# A nanobody against the acetolactate synthase small subunit

The surface this nanobody covers is a mostly helical patch on the acetolactate synthase small subunit from an Acidobacteriota bacterium, with hydrophobic side chains bordered by charged ones. Every structure and binding outcome here comes from evaluating computer-generated interfaces, and none is measured.

Target sequence, possibly one domain of the protein: MRHTLSIVVENRVGELSRIVGLFSARGFNIESLTVAEGLDRDISRVTLVTTGDDRTIEQITRQLDKQIRVLNVEDMTALKHIEREMLLIKVRAPAGPARQEVLSLVSVFRAKVVDICDSGLIIETTGNWDKVNALLELLKPLGVVEIVRTGVVAMARLSERGFDEEVCEEEIAV

Starting nanobody: DVQLQASGGGSVQAGGSLRLSCVASQNVFSSYVGGWYRQVPGSQRERVALITDDGTDYAGSVEGRFTISRDNAKNSIYLQMNNLKPEDSAVYYCRAFKGQFYWGQGTQVTVSS

A model of the two together, with the target as the first chain:
Amino acid sequence: MRHTLSIVVENRVGELSRIVGLFSARGFNIESLTVAEGLDRDISRVTLVTTGDDRTIEQITRQLDKQIRVLNVEDMTALKHIEREMLLIKVRAPAGPARQEVLSLVSVFRAKVVDICDSGLIIETTGNWDKVNALLELLKPLGVVEIVRTGVVAMARLSERGFDEEVCEEEIAV
Amino acid sequence: DVQLQASGGGSVQAGGSLRLSCVASQNVFSSYVGGWYRQVPGSQRERVALITDDGTDYAGSVEGRFTISRDNAKNSIYLQMNNLKPEDSAVYYCRAFKGQFYWGQGTQVTVSS
């Protein structure tokens, strides 16, 4: 099963390597990993996506939670959450029907053309896993030659984590 | 797996209207990607309309006459078809993405002169 983990860690030399090492030591493949400072520059958030046996992932989560500099570990998969990933997609689509179809897909997904030449273009898109992969699947027959992706960031919805122990009502959505 | 059920096809005179419905067995349209395709015997399926949370797109042959819409509470997408022409006769299929693309079973639309 695919798991999205949120790990809050003190921003110290070697902490990322230690986290990755726990997965590598057990032979887990990391599909996606993002790391950035939060509001406190001494605190970083790691968003890690992996696929594996649920029991083994649960064991790794407990081991992470025992690390001295790991402040919090949360499996976002069990929560209502928002996730986003940005992709750059290079498409071999010269002027003509293929390019027109690419541009139509860009418009309907609210993506952006960020570079273009006679032979093709580069598209920027941001969305959740299903949206970005749907666009990618629709683009593949048109000549996708390269993708570069940021990795996933995730945040619990306000209905799961509100303010001061309060949650927000789900029917108030924007 | 996801099941999609297309309905609302039938026979109509040229200039008439039909509304197609596609109901999903689970919450697939929360991924915000749905579409309608059509196929005439002996040809490949062609995309007629596409909908996301950001917009819609139509084939040039149906632009201005067809409207795709979505109702997430009913797990449904629709295709309103106005000013139908004999060239619109085909089997219509809905499509959705959840982990991968899924197809509905077709619904026949026949437009007579």

Numbering is sequential along each chain and follows no antibody scheme. The target's Val108, Phe109, Ala134 and Leu138 form the hydrophobic part of the patch, and Glu101, Arg110, Asp130, Lys131 and Glu137 supply the charges. The binder's CDR2 lies around Val108 and Arg110, its CDR3 follows the helix containing Asp130, and its framework Arg47 forms a salt bridge with Glu101. Each round is compared with the parent sequence, the best design up to that point.

## Round 1: F97L/G99D

In the binder's CDR3, Phe97 rests against the target's Asp130, Asn133 and Ala134, while the backbone of Gly99 hydrogen-bonds to Asp130. For the F97L/G99D variant, the interface is predicted to bind far worse, and the parent stays.

No reliable pose emerges. Losing the ring and placing a carboxylate near the target's Asp130 could both be costly, but this round cannot separate them.

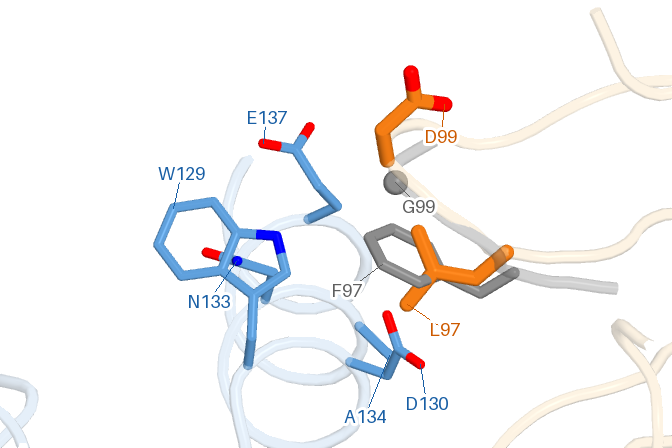
F97L/G99D near the target's Trp129, Asp130, Asn133, Ala134 and Glu137, with old side chains in gray, new ones in orange and target residues in blue. Here and below, any dashes link polar atoms that lie close in one sampled model; a bond that most other predictions lack is treated as absent in the text.

## Round 2: G55D

Gly55 in CDR2 only grazes the target's Val108. Were the binder to take on G55D, the expected result would be a large loss of binding, so Gly55 is kept.

The variant cannot be placed with confidence, and so faint an original contact does not explain why. The loop may need a backbone shape that glycine adopts easily.

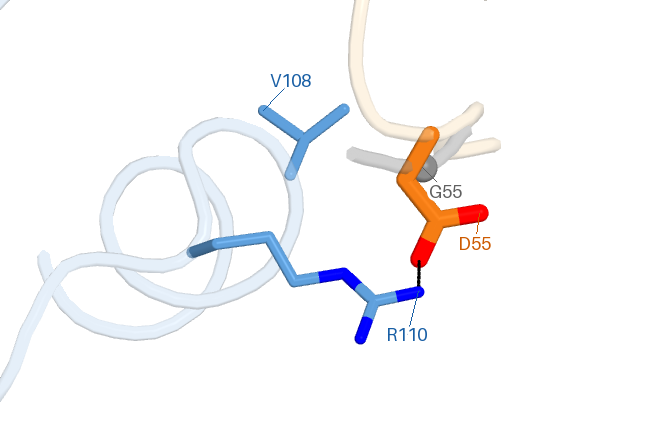
G55D with the target's Val108 and Arg110.

## Round 3: L50G

Leu50 in CDR2 lies against the target's Val108 and Leu138. The computed verdict on L50G is sharply reduced binding, and the substitution is dropped.

There is no dependable pose to inspect. Removing the side chain probably leaves a gap where leucine fitted against the hydrophobic patch.

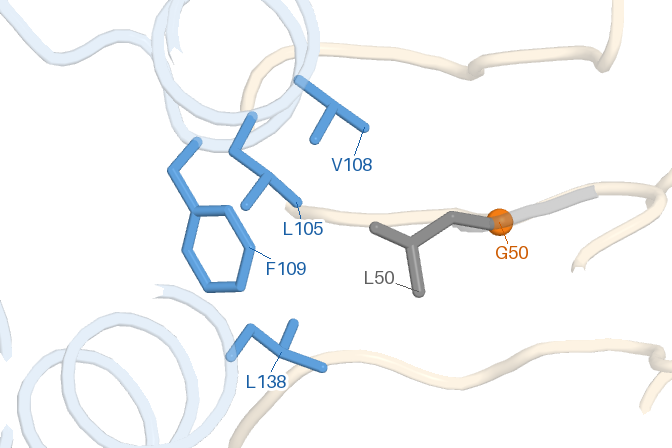
L50G, laid onto the parent's pose, with the target's Leu105, Val108, Phe109 and Leu138.

## Round 4: T56G/F97R

Thr56 in CDR2 brushes the target's Val108, and Phe97 covers Asp130, Asn133 and Ala134. Binding is evaluated for T56G/F97R, which is predicted to hurt it severely. The parent is retained.

The pose is unresolved. Arginine may be a poor replacement for a ring over Ala134 despite the acidic residues nearby, though the extra glycine could also unsettle CDR2.

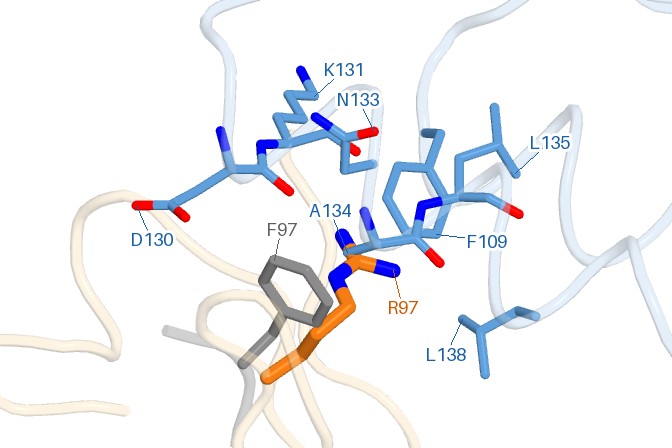
F97R, laid onto the parent's pose, with target residues including Asp130, Asn133 and Ala134.

## Round 5: S31W/G99L

Ser31 in CDR1 touches the target's Asp130, which also accepts the backbone hydrogen bond from Gly99. The modelled S31W/G99L interface binds about as well as the parent's, and the parent stands.

Trp31 finds no lasting contact. Leu99 keeps the backbone bond and, along with Phe97, reaches the target's Trp129. Meanwhile, the binder's Val33 leaves Ala134 and its Asp53 loses a salt bridge to Lys131, so gains and losses may cancel.

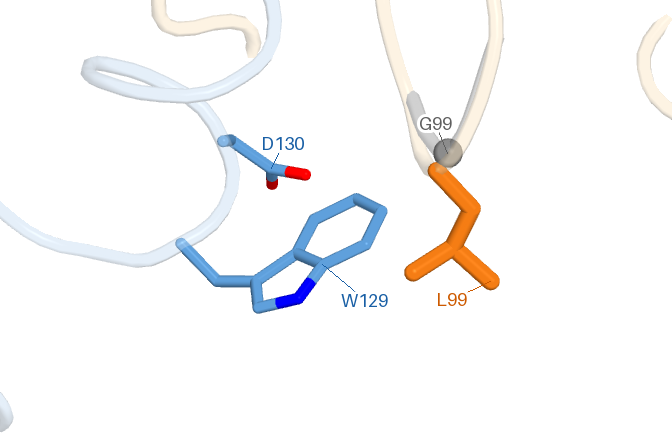
G99L with the target's Trp129 and Asp130.

## Round 6: F97L

This round changes only Phe97, the ring against the target's Asp130, Asn133 and Ala134. With F97L, the predicted result is a large loss of binding, and Phe97 stays.

Again no trustworthy pose appears. This substitution alone is enough to account for round 1, leaving the effect of G99D unknown. Hydrophobicity seems insufficient here, and the helix probably calls for a broad, flat side chain.

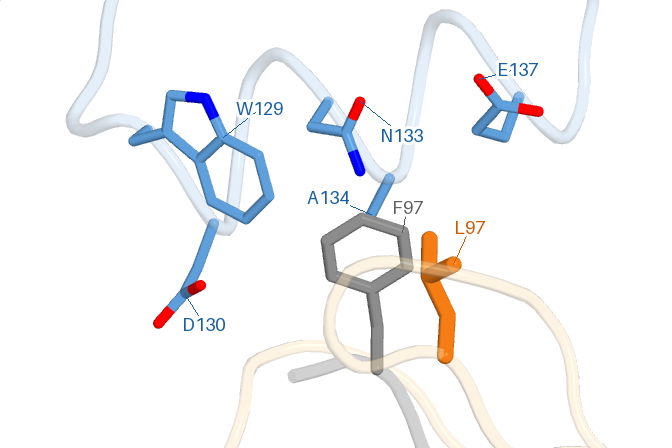
F97L with the target's Trp129, Asp130, Asn133, Ala134 and Glu137.

## Round 7: G34A/F101Y

Gly34 in CDR1 has no consistent target contact, while Phe101 in CDR3 sits against the target's Ala134, Glu137 and Leu138. The predicted verdict on G34A/F101Y is improved binding, and both substitutions enter the parent sequence.

Tyr101 keeps the ring's contacts and adds a hydrogen bond to the backbone of Ala134. Ala34 makes no steady contact, but the binder's Tyr32 now meets Phe109 and bonds to its backbone. The Val33 contact with Ala134 and the Asp53 bridge to Lys131 disappear. The new hydroxyl is a plausible contributor, although Ala34 could help by shaping CDR1, and neither is tested alone.

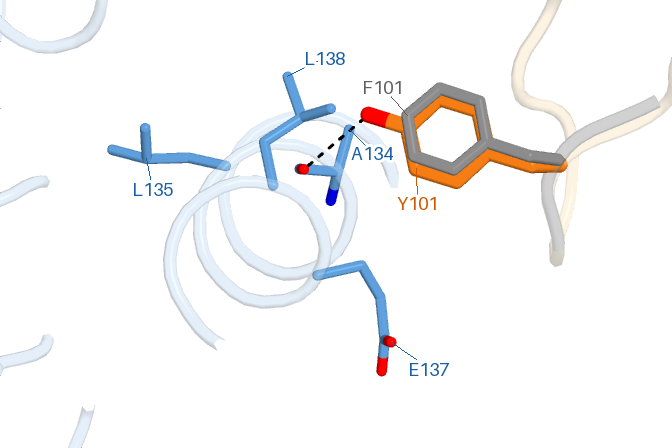
F101Y with the target's Ala134, Leu135, Glu137 and Leu138.

## Round 8: F97W

In the new parent, Phe97 touches the target's Trp129 as well as Asp130, Asn133 and Ala134. Evaluated by computation, F97W helps binding and is carried forward.

Trp97 keeps those contacts, extends to Glu137 and hydrogen-bonds to Asp130. The binder's Tyr32 also reaches Asp130, while its bond to the Phe109 backbone and Gly99's bond to Asp130 are lost. The indole likely suits this helix because it combines a wider aromatic face with a hydrogen-bond donor.

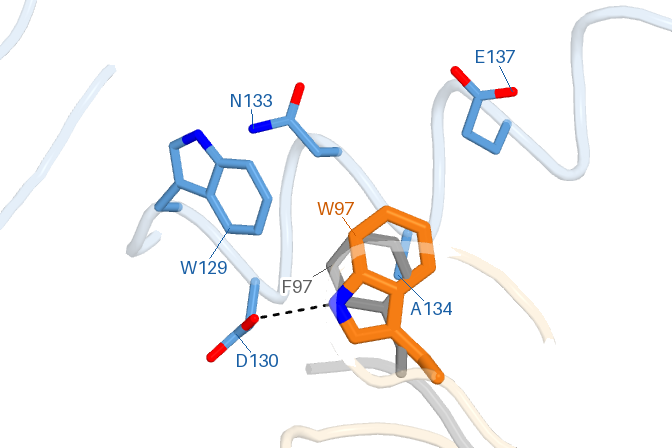
F97W with the target's Trp129, Asp130, Asn133, Ala134 and Glu137.

## Round 9: Y101L

Tyr101 bonds to the backbone of the target's Ala134 and lies against Ala134, Glu137 and Leu138. The Y101L interface is predicted to bind far worse, so tyrosine remains.

Leu101 holds no stable contact. The binder's Trp97 also leaves Trp129, and its Asp54 loses a salt bridge to Lys131. Hydrogen bonds gained by Tyr32, Asp57 and Gly99 apparently do not compensate. Leucine seems to lack the reach and shape of the ring.

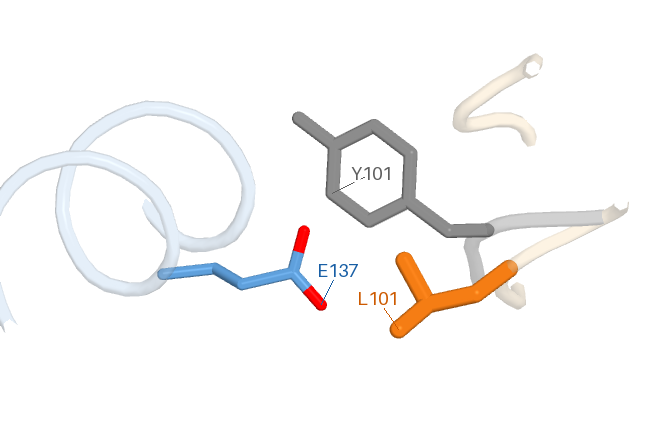
Y101L beside the target's Glu137, with the old binder laid onto the new pose.

## Round 10: T52W/W97S

Thr52 in CDR2 contacts the target's Val108 and Phe109 and bonds to the Val108 backbone. Trp97 spans the helix from Trp129 to Glu137, bonding to Asp130. Were the binder to take on T52W/W97S, a large loss of binding would be expected. Neither is adopted.

No pose can be trusted. Serine gives up the aromatic face at 97, and tryptophan may crowd the site at 52, so either could be responsible.

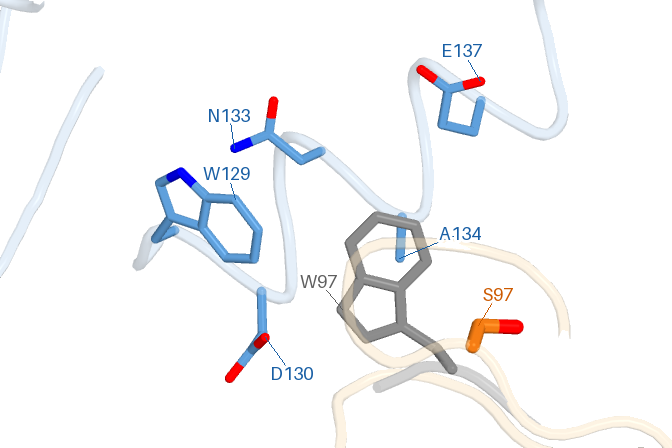
W97S, laid onto the parent's pose, with the target's Trp129, Asp130, Asn133, Ala134 and Glu137.

## Round 11: Y101S

Serine keeps a hydroxyl but removes the ring that Tyr101 lays against the target's Ala134, Glu137 and Leu138. The computed verdict on Y101S is reduced binding, and the parent is unchanged.

Ser101 just skims Glu137, presumably too short to bond with the Ala134 backbone. The binder's Tyr32 leaves Phe109 and Lys131, and Trp97 leaves Trp129, while Val33, Leu50 and Asp53 recover earlier contacts. The contacts do not clearly explain why serine costs less than leucine.

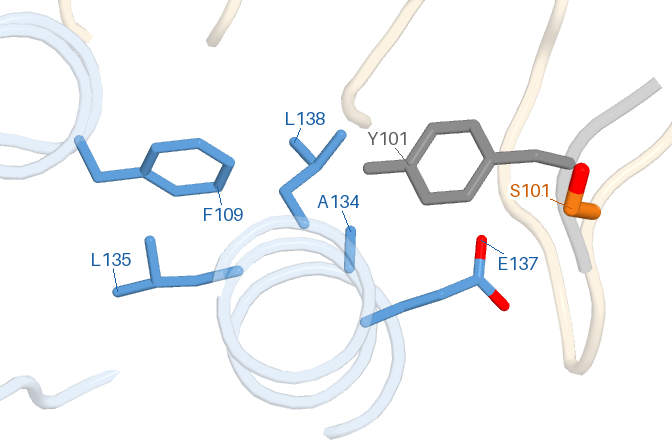
Y101S with the target's Phe109, Ala134, Leu135, Glu137 and Leu138.

## Round 12: G99R/Y101G

Gly99 now only grazes the target's Trp129, while Tyr101 covers Ala134, Glu137 and Leu138. In the modelled evaluation, G99R/Y101G hurts binding and is set aside.

Arg99 touches Trp129 and makes a backbone bond to Asp130, but sits near the like charge of the target's Arg2. Gly101 has no persistent contact. The binder's Trp97 trades Trp129 and Asp130 for a hydrogen bond to Glu137, which also pairs with the binder's Arg95. The missing ring is a likely cause, with repulsion possibly adding to it.

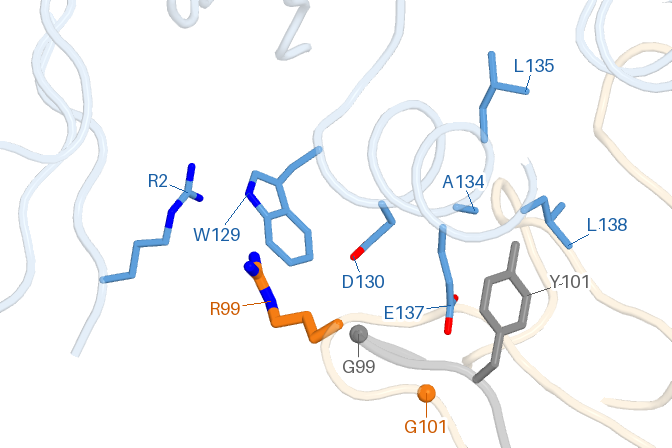
G99R/Y101G with target residues including Arg2, Trp129, Asp130, Ala134 and Glu137.

## Round 13: L50F

In the current parent, Leu50 contacts only the target's Val108. For the L50F variant, the interface is predicted to bind worse, and leucine is kept.

Phe50 reaches Leu105 and Leu138 in addition to Val108, while the binder's Tyr32 loses Asp130. The wider contact does not explain the decline, though the ring may shift the binder slightly. Together with round 3, this suggests a preference for a medium-sized hydrophobic residue.

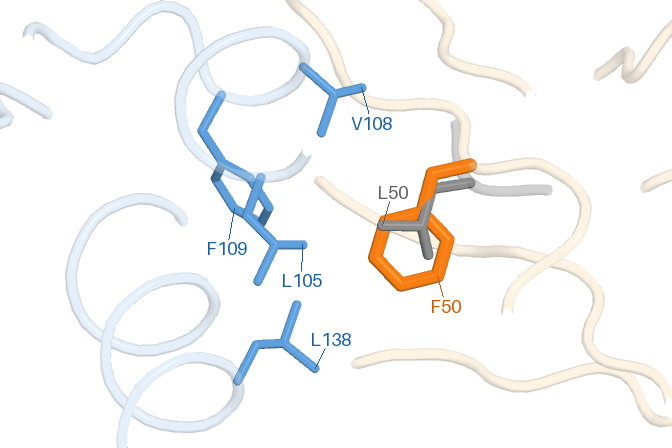
L50F with the target's Leu105, Val108, Phe109 and Leu138.

## Round 14: D54G

Asp54 in CDR2 lies against the target's Arg110 and forms salt bridges with it and Lys131. With D54G, the computed result is a large loss of binding, so Asp54 stays.

Gly54 offers only a backbone hydrogen bond to Arg110, and the binder's Tyr32 loses Asp130. The carboxylate probably matters because it complements this positively charged edge of the patch.

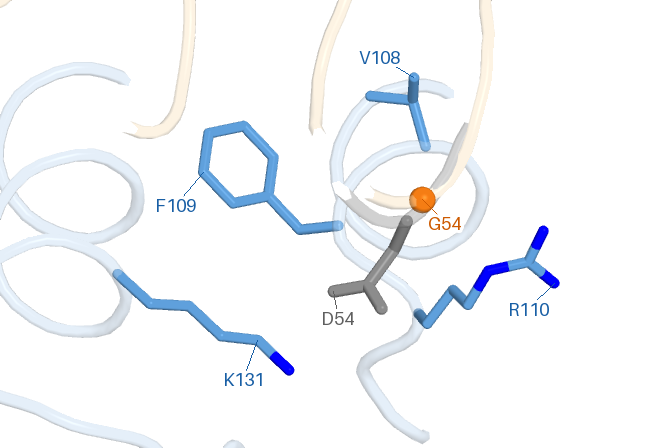
D54G with the target's Val108, Phe109, Arg110 and Lys131.

## Round 15: S31R/Y101A

Ser31 lightly touches the target's Asp130, and Tyr101 sits on Ala134, Glu137 and Leu138. The predicted verdict on S31R/Y101A is greatly reduced binding, and the parent holds.

Arg31 ends up near the target's Arg157, while Ala101 scarcely reaches Glu137. As with Y101S, the binder's Tyr32 leaves Phe109 and Lys131, and Trp97 leaves Trp129, despite gains at Val33, Leu50 and Arg95. Repulsion may compound the loss of the ring, but their shares are unknown.

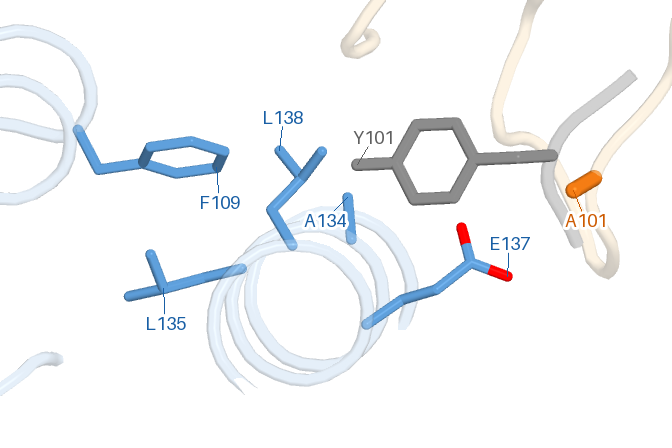
Y101A with the target's Phe109, Ala134, Leu135, Glu137 and Leu138.

## Round 16: S31G/G99P

Ser31 and Gly99 make only faint contact with the target's Asp130 and Trp129, respectively. Binding is evaluated for S31G/G99P, which is predicted to hurt it badly. Both are discarded.

The variant has no dependable pose. Leucine and arginine at 99 both allowed one, so proline's constrained backbone may distort CDR3. A contribution from Gly31 cannot be excluded.

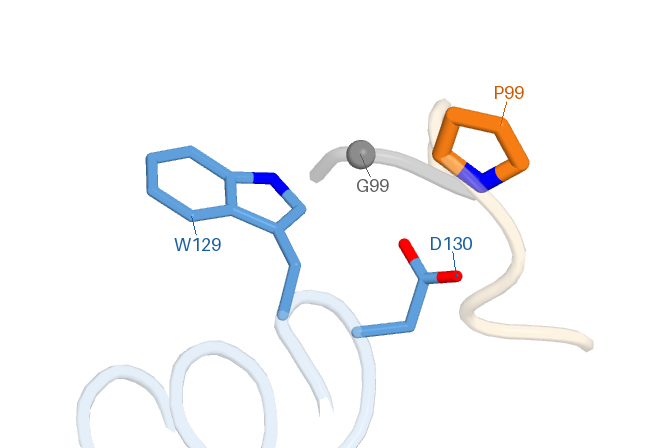
G99P with the target's Trp129 and Asp130.

## Round 17: S31N/D57V

Ser31 brushes the target's Asp130, and Asp57 in CDR2 rests against Val108. For the S31N/D57V variant, the interface is predicted to bind better, and both substitutions are kept.

Asn31 remains at the fringe of Asp130, while Val57 contacts Ser104 as well as Val108. Replacing a charge with a nonpolar side chain beside Val108 is a plausible reason, although neither substitution is isolated.

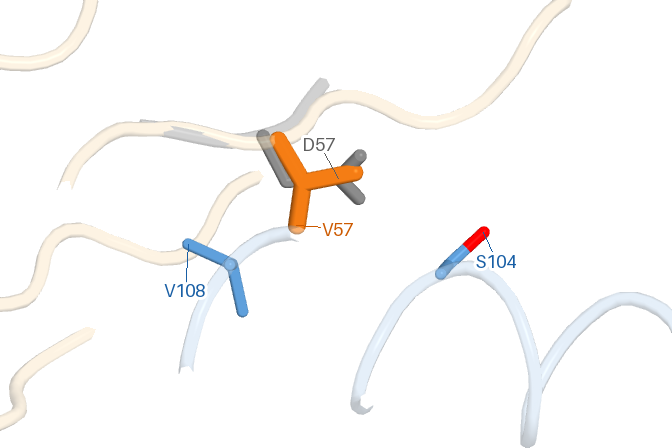
D57V with the target's Ser104 and Val108.

## The best design

The best design carries S31N/G34A/D57V/F97W/F101Y. It is predicted to bind far better than the starting nanobody, with a confidently modelled interface.

Final sequence: DVQLQASGGGSVQAGGSLRLSCVASQNVFSNYVAGWYRQVPGSQRERVALITDDGTVYAGSVEGRFTISRDNAKNSIYLQMNNLKPEDSAVYYCRAWKGQYYWGQGTQVTVSS

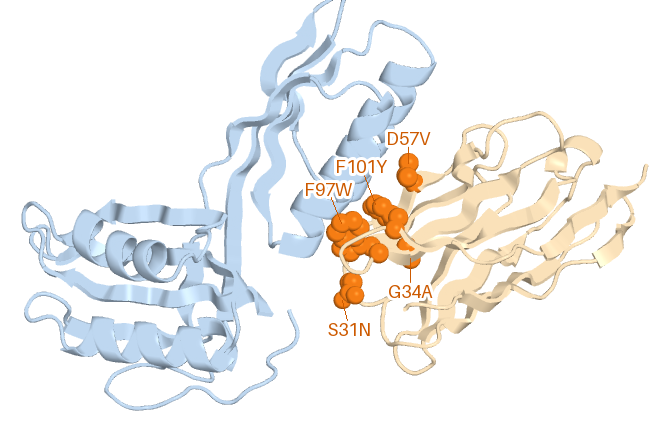
The whole final complex, with the target in pale blue, the binder in pale orange and side chains that differ from the start as orange spheres.

## What this target wants from a binder

The predictions favor aromatic residues at binder positions 97 and 101, along the target helix from Trp129 to Leu138. Tryptophan does best at 97, where it also bonds to Asp130. At 101, tyrosine supplies a ring and a hydrogen bond to the Ala134 backbone.

Around the target's Val108 and Phe109, the favored binder has leucine at 50, threonine at 52 for the backbone bond, and valine at 57, though valine's support comes from a paired change. Its Tyr32 and Val33 also cover Phe109. At the charged edges, the predictions favor aspartate at 54 facing Arg110 and Lys131, and the binder's Arg47, never varied, keeps its bridge to Glu101.

The predictions argue against giving up the ring at 97 or 101, replacing Leu50 with glycine or phenylalanine, removing the Asp54 carboxylate, or putting aspartate at 55. Proline at 99, tryptophan at 52, and arginine at 31 or 99 are also suspect, though each was tried only alongside another substitution.